# A nanobody against ribonuclease HI

The binder covers a patch of ribonuclease HI from Bavariicoccus seileri where strands with exposed hydrophobic side chains meet helices and loops carrying charged ones.

Target: MTVIKLFCDAAVSGNPGPTAVGWVCYADKNQFQMGKNLKNQYSNHEAEFISVYEALKWVRSHCDSHDIIAVYSDSKIVVQVLSRRFSRNKIYSDYLKLISPLLDQYTLSLVEWVPESQNKKADQLAKSYLRT

Starting nanobody: QVQLQESGGGSVQAGGSLKLSCAASGRTSSNFIWGWFRQAPGQDREFVATIKNDGSTLYADSVKGRFTISRDNAKNTGYLQMNSLKPEDTAVYYCAAKDTYRRPGEFSVNYWGQGTQVTVSS

Computed backbone of the complex, before any changes:
């Protein structure tokens, strides 16, 4: 039995601008370091939501079934919206609709804020994909 | 909609026992999944145990055989019995509950308590 830990971050050149996302996934004894260059341009806040969405999609297709997931982000707005499952902001509410079904499949899900100093690898991954 | 309040934390010597309680108020449900997480200073919040609405349980490897999660649906309360406590168990313990009943188009919400301190000394 395992808990999946998922650290997510994004890199945007400008605001809005070219965007990439990165994540580190801990599942069982394994660590996965992943990222993706995005085709569209996004604002900083949008990119942070997308980093969680892309990471969760990746986990669903690449990890065995697990009961517990903990998602970590250095974006306070992402954590607030996903933890409360509510936002009056239409853009954030739209991302919530994409992300919530992926979280709901776990027995329990935690969405937690972490300082940037504890999210450096996800940040580095996002930046590395921004140039590709 | 649902408020969770932990109790039963405190200080104990290594080898001792504590029982944590988590009382839910607001909506009552036999469909709650209950869980316990903990957070030591400077660390991520760590999964400890969960009990599903069908009674099945899961435990973190670090607590298996020492901790027992349970529930009382009549009291709308979750419990964590902690035996053979170690200094490494020192943390703030958080209760979680998820109501698995939902209408079509509604999101499930994980509810969290405010936490209760457990301190285990040598």
């Amino acid at each position: 039995m395992t808990v999946i830990k998922l650290f997510c971050d994004a890199a945007v050149s400008g605001n809005p601008g070219p965007t990439a996302v990165g994540w580190v996934c801990y599942a069982d004894k394994n660590q996965f370091q992943m990222g993706k260059n995005l085709k569209n341009q996004y604002s900083n806040h949008e990119a942070e939501f997308i980093s969680v969405y892309e990471a969760l999609k990746w986990v669903r297709s690449h990890c065995d079934s697990h009961d517990i997931i903990a998602v970590y982000s250095d974006s306070k707005i992402v954590v607030q919206v996903l933890s409360r499952r509510f936002s009056r902001n239409k853009i954030y509410s739209d991302y919530l609709k994409l992300i919530s079904p992926l979280l709901d499949q776990y027995t329990l899900s935690l969405v937690e804020w972490v300082p940037e100093s504890q999210n450096k690898k996800a940040d580095q991954l996002a930046k590395s994909y921004l140039r590709t | 909609q649902v408020q969770l309040q932990e109790s039963g934390g405190g200080s104990v010597q290594a080898g001792g026992s504590l029982k944590l309680s988590c009382a839910a108020s607001g909506r009552t449900s036999s469909n709650f999944i209950w869980g316990w997480f903990r957070q030591a200073p400077g660390q991520d919040r760590e999964f400890v145990a969960t009990i599903k609405n069908d009674g099945s349980t899961l435990y973190a490897d670090s607590v298996k055989g020492r901790f027992t999660i349970s529930r009382d649906n009549a009291k709308n309360t979750g419990y964590l019995q902690m035996n053979s406590l170690k200094p490494e168990d020192t943390a703030v313990y958080y209760c979680a509950a998820k109501d698995t009943y939902r209408r079509p188009g509604e999101f499930s919400v994980n509810y969290w308590g405010q936490g209760t301190q457990v301190t285990v000394s040598s």

All structures and binding outcomes here come from computation, and none has been measured. Residues are numbered sequentially along each chain, without an antibody numbering scheme. Substitutions are always in the binder, and each design is compared with the parent, the best design so far.

## CDR3 along the helices and strands

Problem: Is R102I expected to enhance or reduce affinity?

Solution: Neither, so the parent stays. In CDR3, R102 forms a salt bridge with target D104, while isoleucine finds no lasting partner. The bridge appears to contribute little.

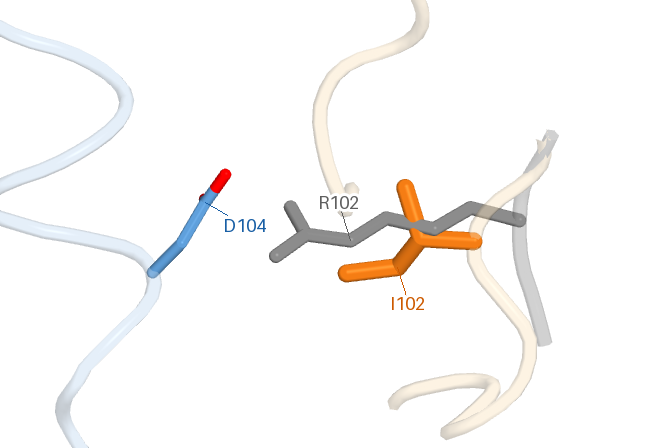
R102I near target D104, with the old side chain gray, the new one orange and target residues blue. The close-ups each come from a single predicted structure, whose polar contacts are dashed; the text goes by what most predictions agree on, which may be fewer bonds.

Problem: Suppose we introduce N110L. What happens to predicted binding?

Solution: It increases, and this design becomes the parent. The CDR3 asparagine hydrogen-bonds to the side chain and backbone of target S109; leucine instead rests against target L110. Nearby, binder F37 shifts from target I68 to L108, and binder K98 trades a backbone hydrogen bond at target D104 for one at T107. Covering a greasy strand residue probably repays the lost polar bonds.

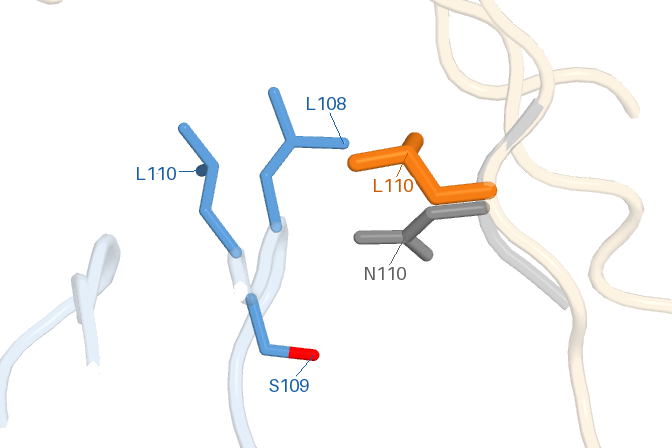
N110L beside target L108, S109 and L110.

Problem: Would the S108N variant be predicted to lose grip on the target?

Solution: No, its modelled grip stays about the same, and the parent is kept. Both residues reach target R85 through a backbone hydrogen bond, which plausibly explains why this CDR3 swap matters little.

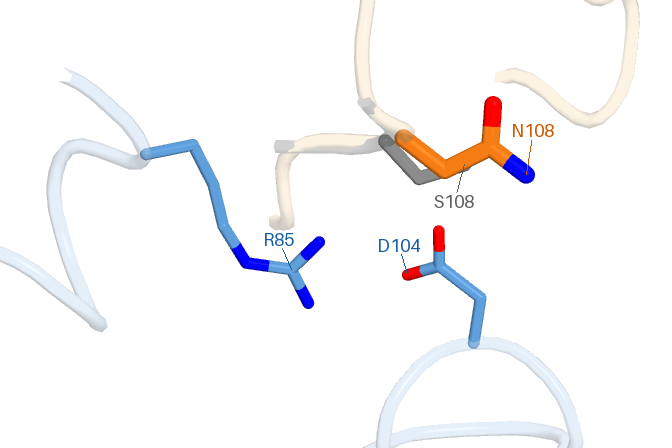
S108N with target R85 and D104.

Problem: Is predicted binding lower or higher after K98W+R102H?

Solution: Much lower, so both are dropped. In the parent's CDR3, K98 hydrogen-bonds to the backbone of target Y106 and T107 and touches L108, while R102 pairs with D104. The variant docks differently, with W98 against target V3, I68 and L108, and H102 against F7. Since position 102 tolerates isoleucine, suspicion falls on losing the lysine, though neither substitution is tested alone.

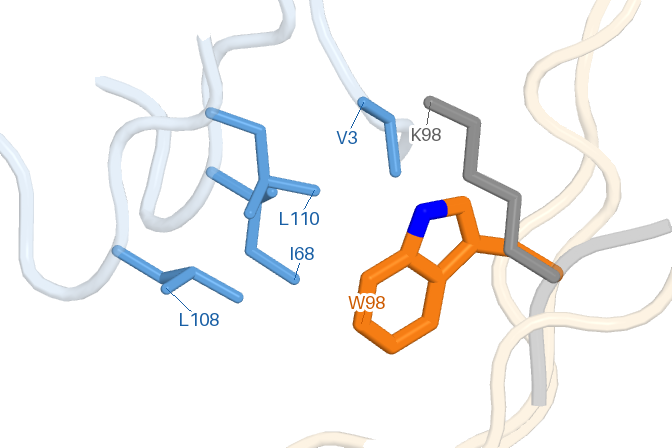
K98W with target V3, I68, L108 and L110, the parent overlaid on the variant's pose.

## The CDRs between target D67 and R85

Problem: Is K52Y expected to increase affinity?

Solution: No; a large decrease is expected, and the parent stays. In CDR2, K52 forms a salt bridge with target D67 and leans on T107. With tyrosine, no reliable binding arrangement emerges. A rigid ring may fit poorly where a slender, flexible chain lies.

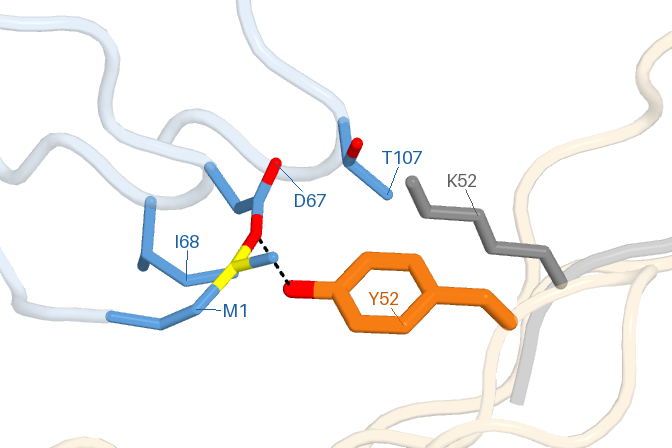
K52Y among target M1, D67, I68 and T107.

Problem: Should L58R+K98Y strengthen or weaken predicted binding?

Solution: It weakens it sharply, and the pair is discarded. The parent's CDR2 L58 touches target M1 and D67, and K98 holds the target's loop backbone. The variant cannot be placed with confidence. Blame cannot be divided, but this is another setback involving an aromatic residue at 98.

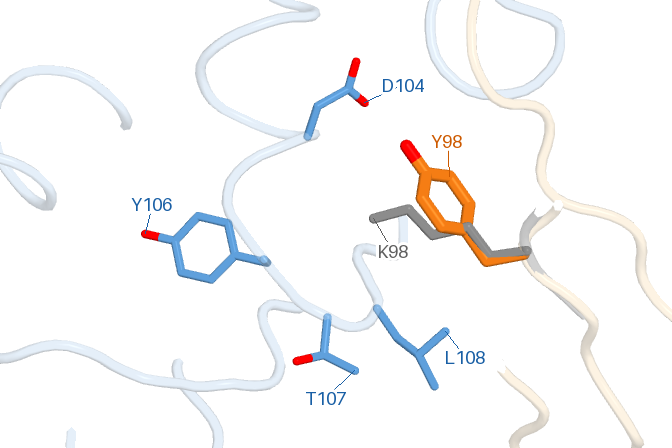
K98Y laid onto the parent's pose, with target D104, Y106, T107 and L108.

Problem: If we make S108R+V109P, how does modelled binding respond?

Solution: It falls steeply, so the parent remains. R108 loses serine's backbone hydrogen bond to target R85 and only grazes R85 and D104. P109 still meets R85, as valine does, but binder L110 leaves target L110. Proline may distort CDR3, or the two arginines may repel each other.

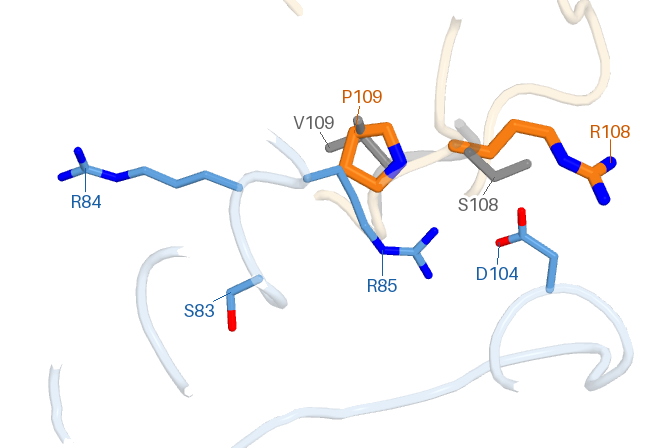
S108R+V109P near target S83, R84, R85 and D104.

Problem: Is the G35I variant expected to lose its hold?

Solution: Yes, its predicted hold loosens greatly, and it is set aside. In CDR1, G35 just brushes target L108; with isoleucine, the model finds no convincing placement. There may be no room for a branched side chain here.

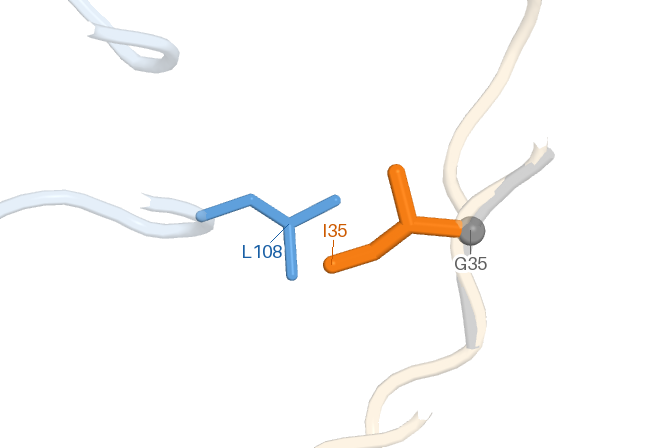
G35I laid onto the parent's pose, beside target L108.

## The helical patch and the loop contacts

Problem: Does F107Y+S108Y leave predicted binding lower or higher?

Solution: Higher, and this design becomes the parent. In CDR3, Y107 keeps phenylalanine's contacts with target R85, L96 and S100, but not K97. Y108 retains the backbone bond to R85 and also lies against target D104. Broader coverage of the helical patch may explain the gain, though neither tyrosine is isolated. It comes despite the loss of the salt bridges from binder K52 and R102.

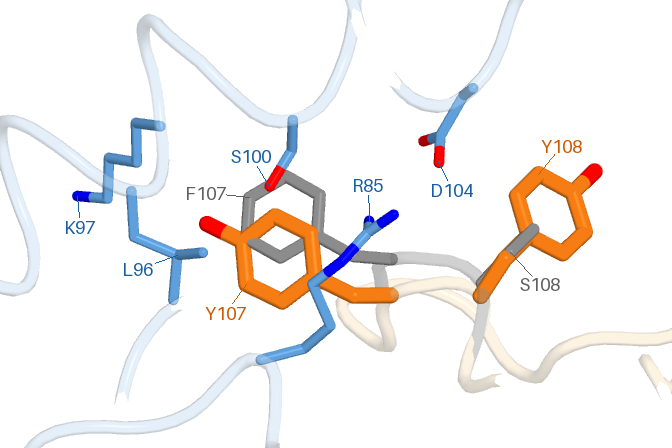
F107Y+S108Y with target R85, L96, K97, S100 and D104.

Problem: Is L58Y expected to raise affinity?

Solution: No; a decrease is expected, and leucine stays. Tyrosine keeps the contact with target M1 but gives up D67, and the distant pairing of binder and target L110 disappears. The larger ring may shift how the binder sits.

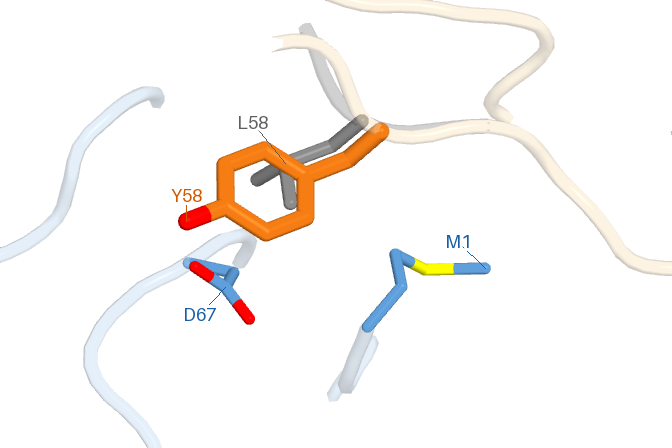
L58Y beside target M1 and D67.

Problem: Would I33Y+L110S be expected to enhance or reduce affinity?

Solution: Reduce it, so neither is kept. In CDR1, I33 touches target T107 and L108, whereas tyrosine reaches only T107. S110 has no stable contact to replace leucine's with target L110. Binder F37 and K98 also lose contact with those strand leucines. Poorer hydrophobic coverage is a likely cause, and either substitution could contribute.

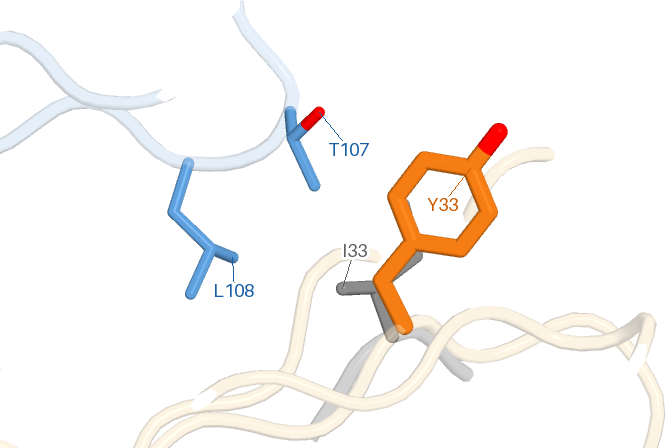
I33Y with target T107 and L108.

Problem: What happens to predicted binding with K52H+Y59R?

Solution: It drops sharply, and the parent stands. In CDR2, histidine only skims target T107, where lysine rests against it. Y59 has a faint contact with target M1, and arginine has no steady one. These small contact changes do not readily explain so large a loss.

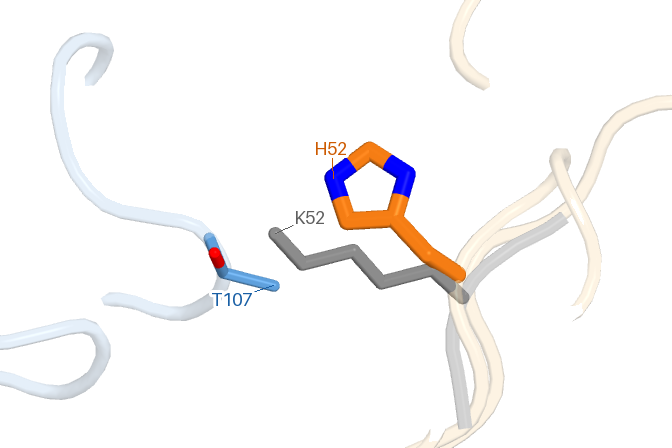
K52H next to target T107.

## The rim from target D104 to M1

Problem: Would Y108K loosen the modelled grip?

Solution: Yes, so tyrosine stays. Lysine still touches target D104 but forms no salt bridge there, and the backbone bond to R85 is lost. Binder K52 regains its bridge to target D67, while F47 and L58 slip off target M1. A positive charge may be unwelcome so near R85.

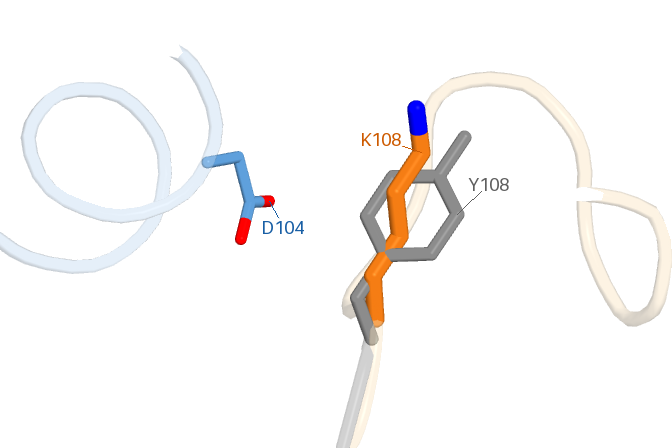
Y108K beside target D104.

Problem: Is computed binding lower or higher after K52Y+L58R?

Solution: Far lower, and the pair is rejected. Both residues keep a parent contact, Y52 with target T107 and R58 with M1, and they add a hydrogen bond and a salt bridge, respectively, to D67. However, binder I33 and K98 leave target L108, and binder L110 leaves target L110. The polar gains apparently cannot pay for the lost strand packing, and K52Y is already damaging alone in an earlier parent.

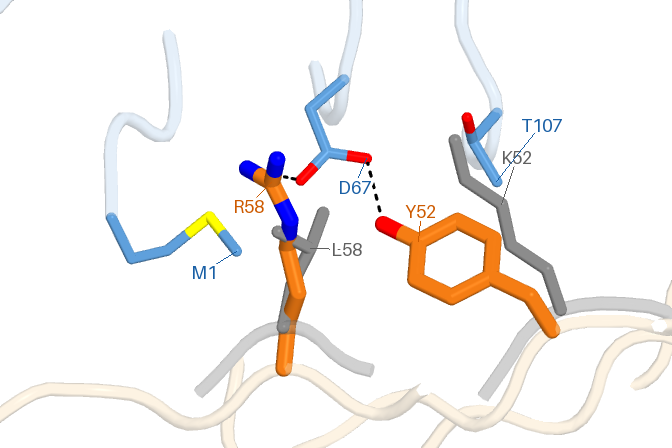
K52Y+L58R with target M1, D67 and T107.

Problem: Is Y108P expected to improve affinity?

Solution: No; a decrease is expected, and the parent is unchanged. Proline keeps both the backbone bond to target R85 and the contact with D104, so the contacts do not explain the result. Its smaller surface or constrained backbone could matter.

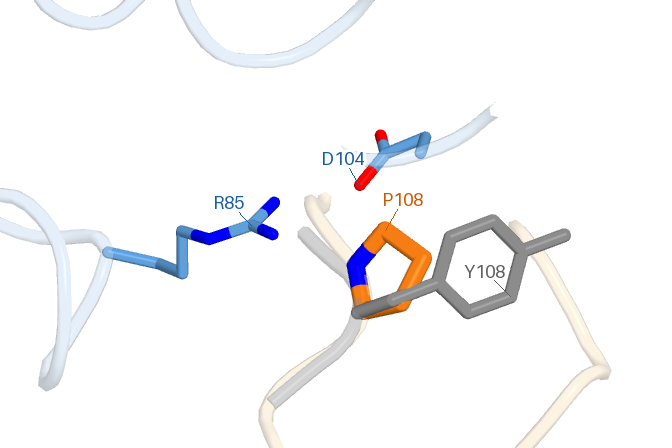
Y108P with target R85 and D104.

Problem: Is I33N predicted to be affinity-enhancing or affinity-reducing?

Solution: Reducing, so isoleucine stays. Asparagine still touches target T107 and adds a hydrogen bond to its backbone, but loses L108. Binder K98 also leaves L108 and moves its hydrogen bond from T107 to D104. As with I33Y, uncovering target L108 seems costly.

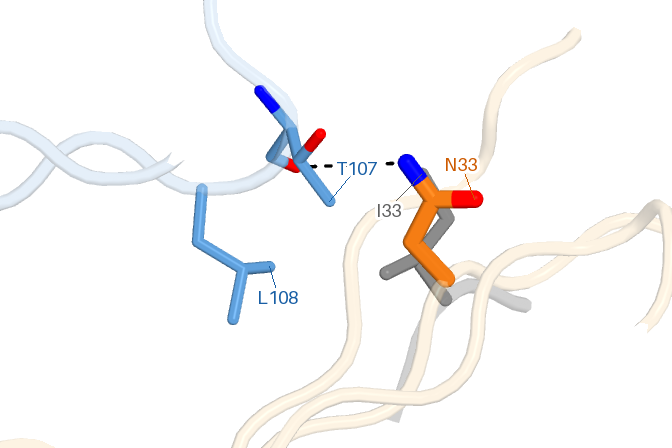
I33N with target T107 and L108.

## What this target wants

The best design carries N110L+F107Y+S108Y. It is predicted to bind far better than the starting nanobody, with a confidently modelled interface.

Final nanobody: QVQLQESGGGSVQAGGSLKLSCAASGRTSSNFIWGWFRQAPGQDREFVATIKNDGSTLYADSVKGRFTISRDNAKNTGYLQMNSLKPEDTAVYYCAAKDTYRRPGEYYVLYWGQGTQVTVSS

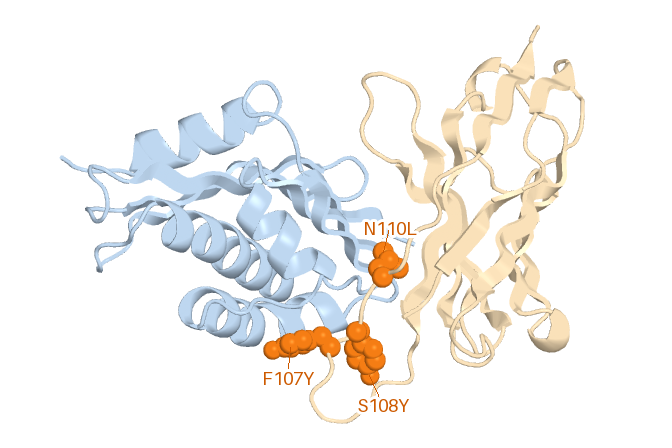
The whole final complex, with the target pale blue, the binder pale orange and side chains that differ from the start as orange spheres.

The predictions favor hydrophobic coverage of the target's strands: binder I33 and F37 on target L108, and binder F37, L110 and W112 on target L110, with F47 covering target M1, V3 and I68. On the helical side, they favor the tyrosine pair at binder 107 and 108, with V109 beside target R85. Along the target's loops, they favor keeping flexible lysines at binder 52 and 98, the latter bonded to the backbone of Y106 and T107, and leucine at 58.

They argue against rings at binder 52, 58 and probably 98, bulk at 35, a polar residue at 33, and positive charge or proline at 108. Salt bridges to target D67 and D104 appear dispensable, and new polar bonds look like a poor trade whenever they leave the target's strand leucines less well covered.